User: What chemical problem does this site on the HTH cro/C1-type domain-containing protein from Oceanospirillaceae pose for a nanobody?

Target: MLVLDSNAGVGLLIEELYLKPTGMSASEAAELCKLPEDEFNAILRGELPMNHKRALSLSRGFNTHISFFQNYIPKETNE

Starting nanobody: QVQLQESGGGLVQPGGSLRLSCAASGSIYDIILMGWYRQAPGKQREQVATIFMRRMILYADSVKGRFTISRDNAKNTVYLQMNSLKPEDTAVYYCNAYSRAGMLNLSMSWGQGTQVTVSS

Folding the sequences together gives this model.
Amino acid sequence: MLVLDSNAGVGLLIEELYLKPTGMSASEAAELCKLPEDEFNAILRGELPMNHKRALSLSRGFNTHISFFQNYIPKETNE
Amino acid sequence: QVQLQESGGGLVQPGGSLRLSCAASGSIYDIILMGWYRQAPGKQREQVATIFMRRMILYADSVKGRFTISRDNAKNTVYLQMNSLKPEDTAVYYCNAYSRAGMLNLSMSWGQGTQVTVSS
């Protein structure tokens, strides 16, 4: 069983669901999503948290409802 | 179209166990992932467990070591085994699935939800 944090989880989802099936490079996918390539690669590596701006960019580029990516926006730790 | 039906919710004491089931029907051969979410009153829906093509599993930190997601491909059913339940696990639990609708298109389906209540 592989247990992932939410940052690593969303990066893995993008790789498995969008890049591998299409053969799209990370550079091509970043351009499609209108994200800087360095930011997109950091998302893939689990180095950046999901936020609303990134979720919107990914949803538009990958033609997927924004709620899919919003599920990975970190929750606040206090009430 | 994919239809999802949850079952297995109920009332249980702290420390107890429940097993949720989610049966998928309809256009099931395009399903690429399934998972469980939960929503407590006054809170946002949160991811609990997701299973990807039988290769990888993602758990929320709050349930790691207590909850186990599994899939029976022959029955197109996903299970959530919930052990060591706590009052804070009280919520409506929703099953969801994503199906490939096109090369870059995922279609999302939700079940109706099943109530889990952990109280003495």

Advisor: Its helices and loops mix oily and polar side chains, so a binder must bury the former without leaving the latter short of partners. All structures and binding effects here are computed, and only experiments could confirm them. Numbering is sequential along each chain. Each trial mutates the parent sequence, the best nanobody so far, which initially has no reliable pose.

User: What happens with tyrosine 98 to glutamate and methionine 103 to proline, in CDR3?

Advisor: The pair ranks about the same and is not kept. A pose does emerge, with Glu98 hydrogen bonding to the target's Tyr18 and Thr64, and Pro103 grazing its Thr22.

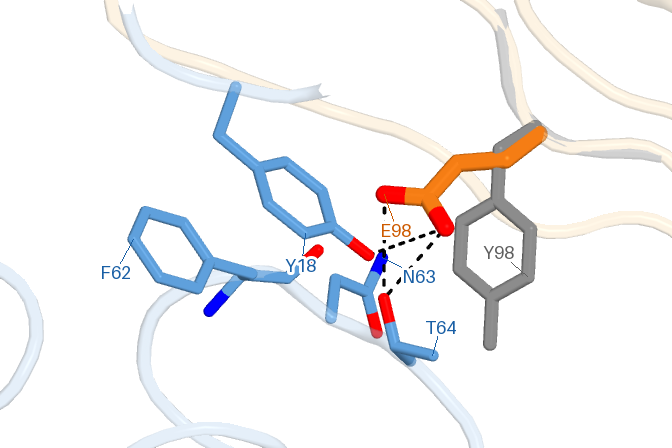
Tyrosine 98 to glutamate near target Tyr18 and Thr64, with the old binder overlaid on the new pose (old side chain gray, new orange, target blue). These views use one predicted model apiece and draw its polar contacts as dashes; some don't hold up in repeat predictions, and the text doesn't count them.

User: Isoleucine 57 to threonine and tyrosine 59 to leucine, in CDR2?

Advisor: This ranks worse. Neither version docks convincingly, so contacts cannot explain why.

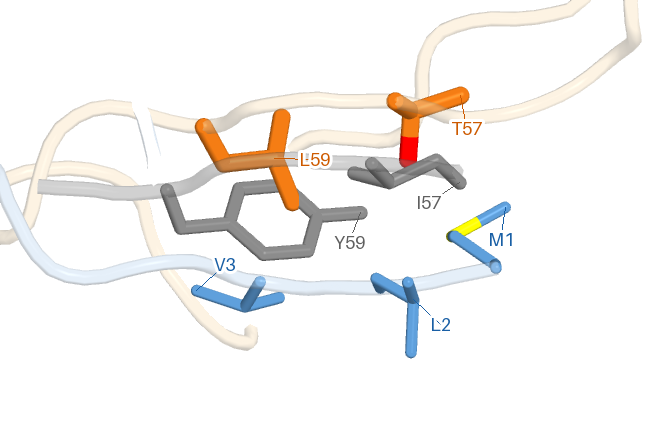
Isoleucine 57 to threonine and tyrosine 59 to leucine, near target Met1, Leu2 and Val3.

User: Arginine 100 to glycine and leucine 104 to glutamate?

Advisor: Predicted affinity is lower. CDR3 becomes more flexible and more negative, but its placement stays uncertain.

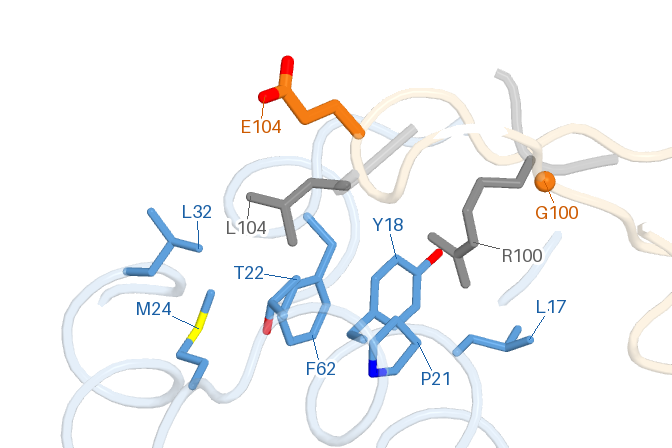
Arginine 100 to glycine and leucine 104 to glutamate, near target Leu17, Tyr18 and Met24.

User: Tyrosine 59 to lysine, leucine 104 to phenylalanine and leucine 106 to glycine?

Advisor: They are predicted to diminish binding. Without a dependable pose, the cause is unclear.

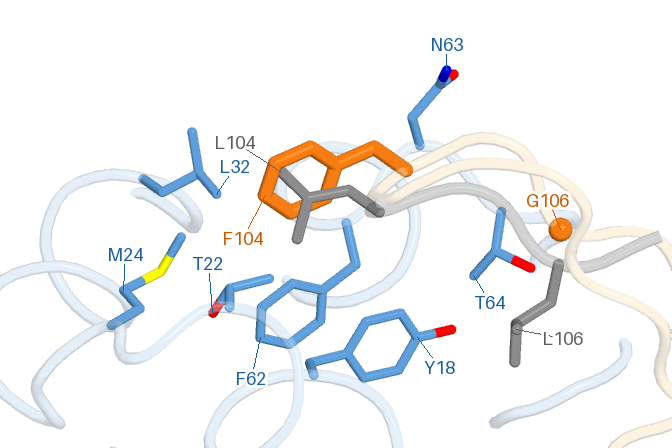
Leucine 104 to phenylalanine and leucine 106 to glycine, near target Tyr18, Phe62 and Thr64.

User: Phenylalanine 52 to tryptophan, in CDR2, with leucine 104 to glutamate?

Advisor: The modelled interaction gets weaker. Both trials with Glu104 fall behind, though neither isolates it or gives a trustworthy pose.

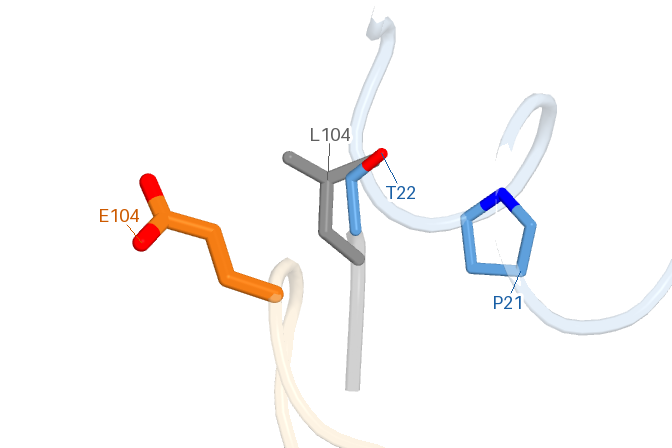
Leucine 104 to glutamate near target Pro21 and Thr22, with the old binder overlaid on the new pose.

User: Isoleucine 57 to threonine, methionine 103 to phenylalanine and asparagine 105 to serine?

Advisor: These are predicted to be harmful. Docking remains unresolved, and the starting sequence is still the parent.

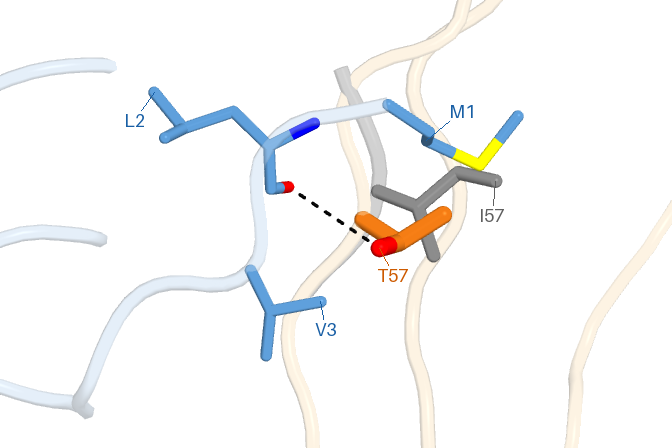
Isoleucine 57 to threonine, near target Met1, Leu2 and Val3.

User: Asparagine 105 to glycine and methionine 108 to glutamate, in CDR3?

Advisor: This ranks better and becomes the parent sequence. A credible pose appears: Glu108 hydrogen bonds to the target's Ser67, while Gly105 skims its Phe62, Asn63 and Thr64. Glycine may let the loop bend into place, but either mutation could be responsible.

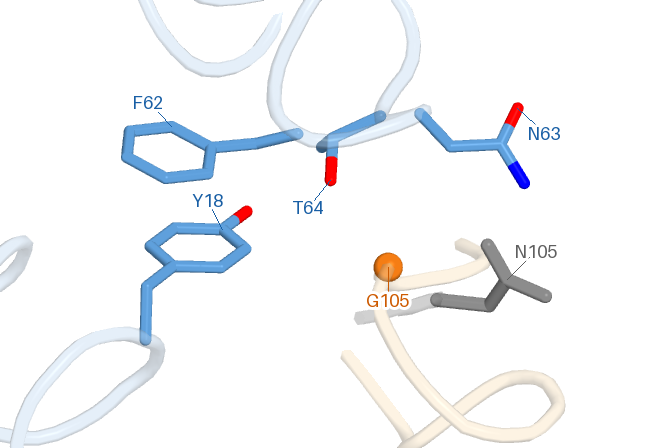
Asparagine 105 to glycine, near target Phe62, Asn63 and Thr64.

User: Phenylalanine 52 to alanine and leucine 58 to aspartate?

Advisor: Predicted affinity is lower. Phe52 covers the target's Leu13, Glu16 and Leu17, whereas alanine only brushes Leu13. Leu58 rests against target Tyr72, which aspartate hardly reaches. Lost hydrophobic burial probably outweighs the new packing that binder Met53 and Arg100 find.

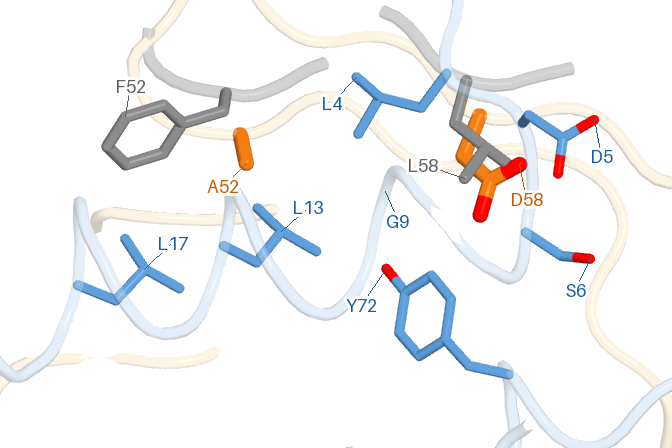
Phenylalanine 52 to alanine and leucine 58 to aspartate, near target Leu13, Leu17 and Tyr72.

User: Isoleucine 32 to valine, in CDR1, with phenylalanine 52 to leucine and tyrosine 98 to glutamate?

Advisor: They are predicted to boost binding, and all carry forward. Val32 still meets target Leu17, and Leu52 keeps the contacts of the larger ring. Like the tyrosine, Glu98 lies against target Phe68, but it adds a hydrogen bond to His65. That may offset binder Glu108 losing its bond to target Ser67, although the credit cannot be divided.

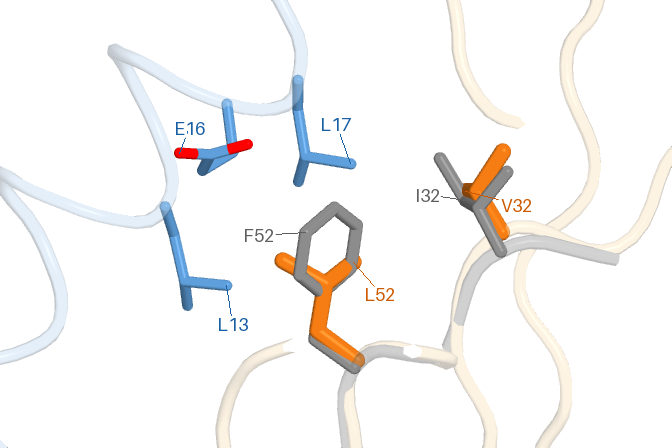
Isoleucine 32 to valine and phenylalanine 52 to leucine, near target Leu13, Glu16 and Leu17.

User: Arginine 100 to serine and leucine 106 to valine?

Advisor: The modelled interaction gets far weaker, and the pose becomes unreliable. In the parent, Arg100 hydrogen bonds to the backbone of target Leu17. Leu106 nestles against the target's Tyr18, Thr64 and Phe68, its backbone bonding to Thr64. The shorter replacements may not reach these partners.

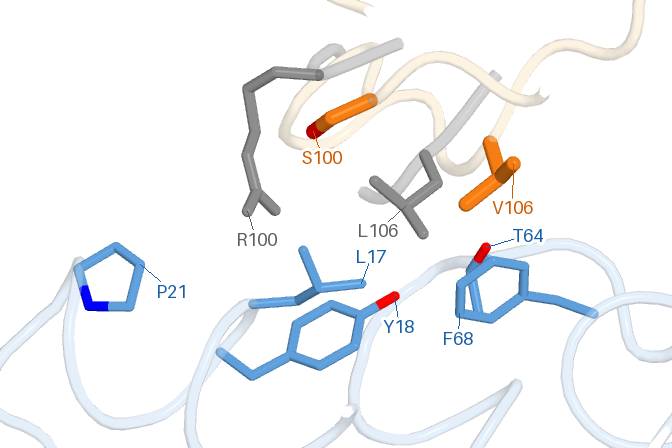
Arginine 100 to serine and leucine 106 to valine, near target Leu17, Tyr18 and Phe68.

User: Leucine 33 to methionine, isoleucine 57 to valine and arginine 100 to leucine?

Advisor: This ranks far worse, with no settled pose. The parent's Leu33 bridges target Leu17 and Phe68, while Ile57 touches target Met1 and pairs backbones with Leu2 and Leu4. Leucine also cannot supply Arg100's side-chain hydrogen bond. Any of these changes could matter.

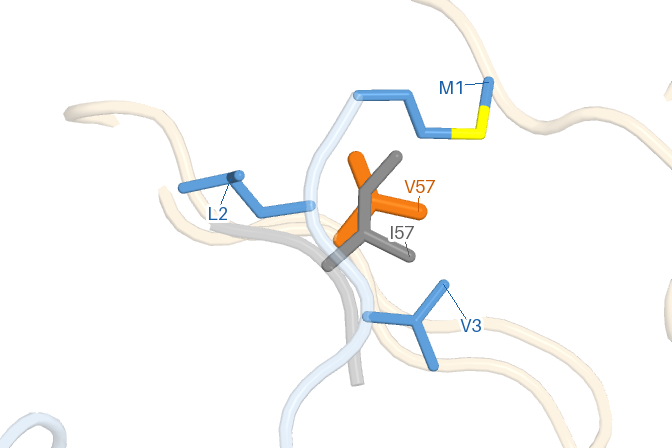
Isoleucine 57 to valine, near target Met1, Leu2 and Val3.

User: Tyrosine 59 to arginine and leucine 104 to serine?

Advisor: The pair is predicted to be harmful. Position 59 trades packing on target Val3 for backbone hydrogen bonds with Leu4 and Ser6. Leu104 sits against the target's Tyr18, Thr22 and Met24, while serine makes only glancing contacts, presumably leaving that patch exposed.

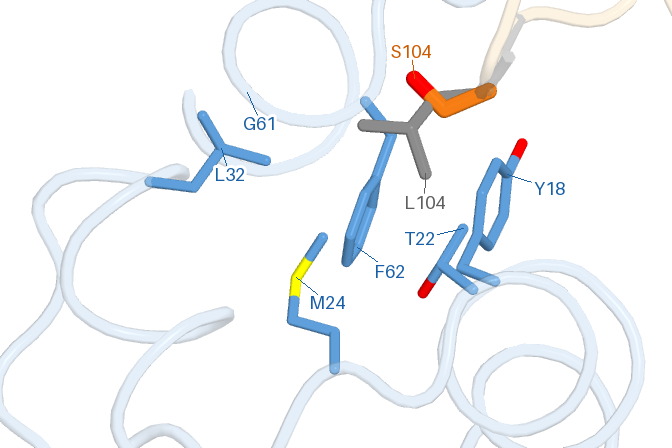
Leucine 104 to serine, near target Tyr18, Thr22 and Met24.

User: Leucine 58 to tyrosine and tyrosine 59 to glutamate?

Advisor: Predicted affinity is much lower, and docking turns uncertain. Leu58 fits among the target's Leu4, Leu13 and Tyr72, where a ring may be too bulky. Glutamate also replaces an aromatic contact with a charge beside oily target Val3.

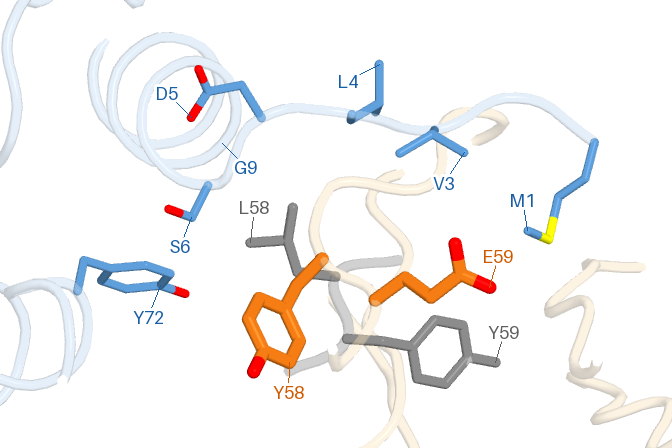
Leucine 58 to tyrosine and tyrosine 59 to glutamate, near target Val3, Leu4 and Tyr72.

User: Arginine 54 to serine and methionine 56 to leucine, in CDR2?

Advisor: The modelled interaction gets stronger, making this the parent sequence. Arg54 only grazes target Met1, whereas Ser54 hydrogen bonds to target Glu16, which loses its salt bridge to binder Arg55. Leu56 keeps the target's Leu2 and Leu12 but gives up methionine's contacts with Leu4, Leu13 and Glu16. Fit may matter more here than breadth of contact.

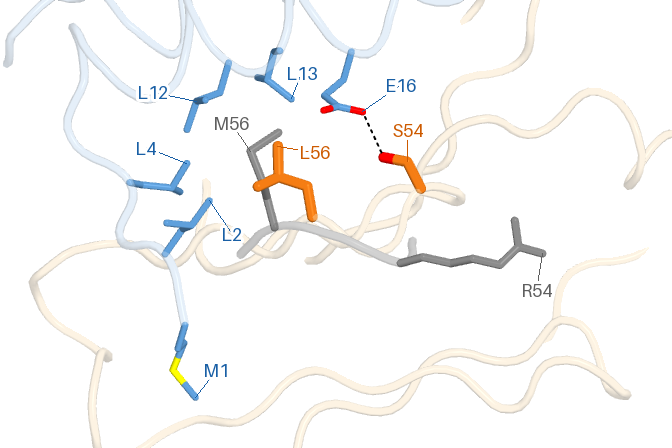
Arginine 54 to serine and methionine 56 to leucine, near target Leu2, Leu12 and Glu16.

User: Valine 32 to isoleucine and leucine 106 to methionine?

Advisor: These are predicted to diminish binding sharply. Position 32 touches target Leu17 either way. Met106 reaches Leu17 too, but loses target Tyr18 and the backbone bond to Thr64. Binder Leu33 and Gln47 also lose their holds on target Leu17 and Tyr72, suggesting a wider shift.

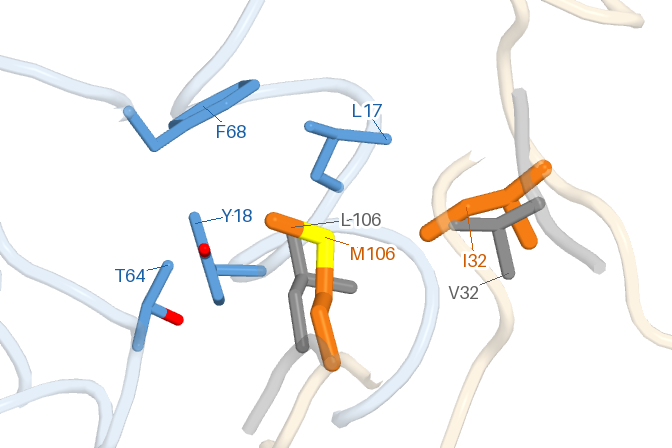
Valine 32 to isoleucine and leucine 106 to methionine, near target Leu17, Tyr18 and Thr64.

User: Tyrosine 59 to phenylalanine and leucine 104 to tryptophan?

Advisor: They are predicted to be harmless, but bring no clear gain and are dropped. Phe59 stays on target Met1 and adds backbone bonds with Leu2 and Leu4. Trp104 extends from the target's Met24 to its Leu32 and Phe62, and hydrogen bonds to the Gly61 backbone. Extra contacts need not improve a ranking.

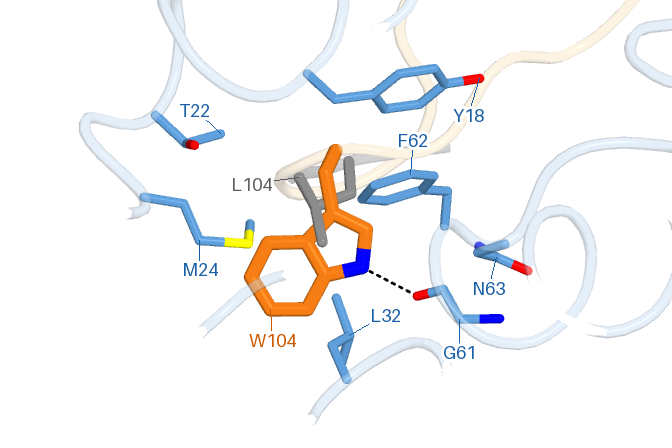
Leucine 104 to tryptophan, near target Met24, Leu32, Gly61 and Phe62.

User: Serine 54 to valine, leucine 56 to serine and leucine 106 to aspartate?

Advisor: The design ranks far worse and has no dependable pose. Valine's side chain cannot hydrogen bond to target Glu16, and serine offers little to target Leu2 and Leu12. Aspartate would bury a charge beside target Phe68, which is probably costly.

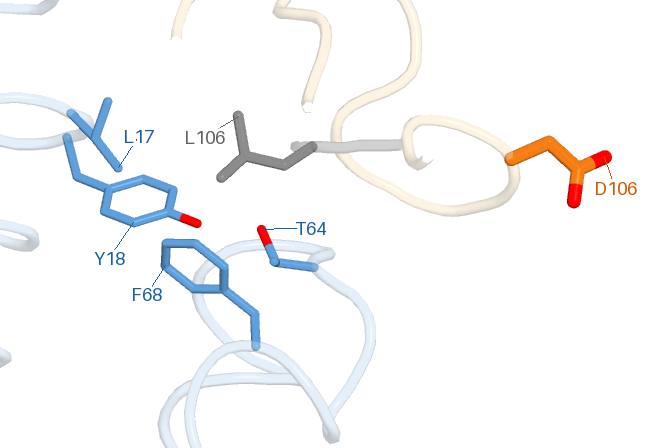
Leucine 106 to aspartate near target Tyr18, Thr64 and Phe68, with the variant overlaid on the parent's pose.

User: Leucine 52 to proline and isoleucine 57 to leucine?

Advisor: The modelled interaction gets weaker. Leu57 gains packing on target Met1 and a backbone bond with Leu2, which isoleucine only brushes. However, Pro52 keeps just target Leu13, losing Glu16 and Leu17, and may also distort the binder's backbone.

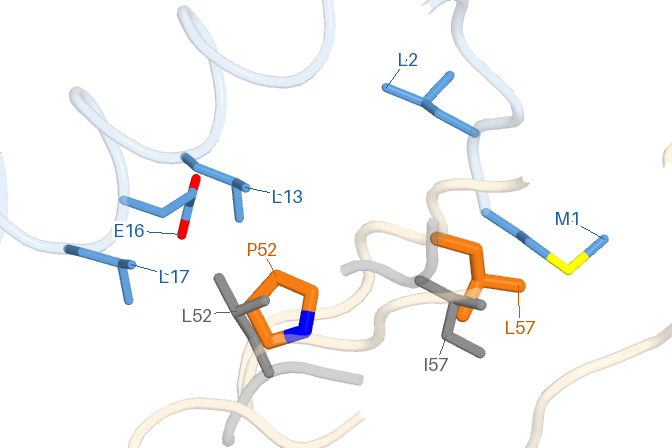
Leucine 52 to proline and isoleucine 57 to leucine, near target Met1, Leu13 and Leu17.

User: Leucine 33 to alanine and leucine 104 to isoleucine?

Advisor: Predicted affinity is far lower. Ile104 keeps target Met24 and adds Tyr18 and Phe62, but Ala33 loses target Leu17 and Phe68, and binder Glu98 lets go of target His65. A gap at position 33 is a plausible cause, though it is not tested alone.

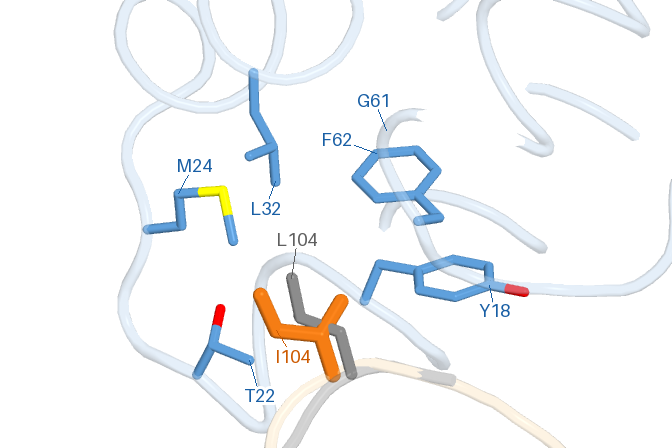
Leucine 104 to isoleucine, near target Tyr18, Met24 and Phe62.

User: Which design comes out best overall?

Advisor: The one combining Val32, Leu52, Ser54, Leu56, Glu98, Gly105 and Glu108. It ranks far better than the start, with moderate confidence in its predicted interface.

Final nanobody: QVQLQESGGGLVQPGGSLRLSCAASGSIYDIVLMGWYRQAPGKQREQVATILMSRLILYADSVKGRFTISRDNAKNTVYLQMNSLKPEDTAVYYCNAESRAGMLGLSESWGQGTQVTVSS

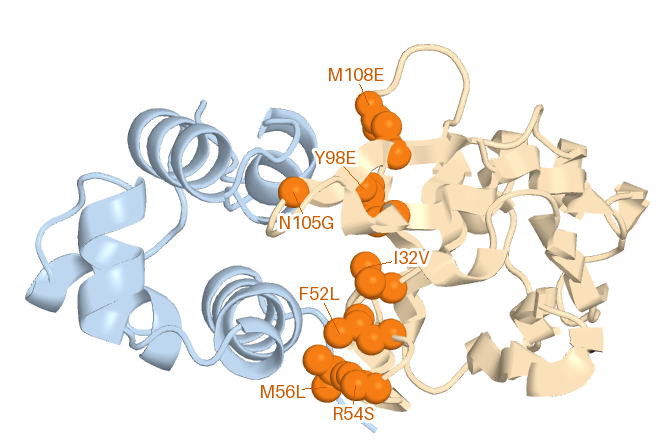
The whole final complex, with the target pale blue, the binder pale orange and side chains that differ from the start as orange spheres.

User: What does this target want from a binder?

Advisor: The predictions favor well-fitted aliphatic side chains. Binder Val32, Leu33, Leu52 and Leu106 cover the target's Leu13, Leu17, Tyr18 and Phe68, while binder Leu56 and Leu58 meet its N-terminal leucines. Position 59 seems to suit an aromatic ring, and position 104 leucine or tryptophan.

Polar partners complete the interface: binder Ser54 with target Glu16, Glu98 with His65, and Arg100 with the Leu17 backbone. From the binder's framework, Tyr37, Gln47 and Glu46 pair with target Asn71, Tyr72 and Lys75, respectively.

The predictions argue against shrinking or charging the binder's hydrophobic contacts, and against replacing its Leu33, Ile57, Leu58, Arg100 or Leu106, even conservatively. Because mutations always come in groups here, these preferences remain inferences.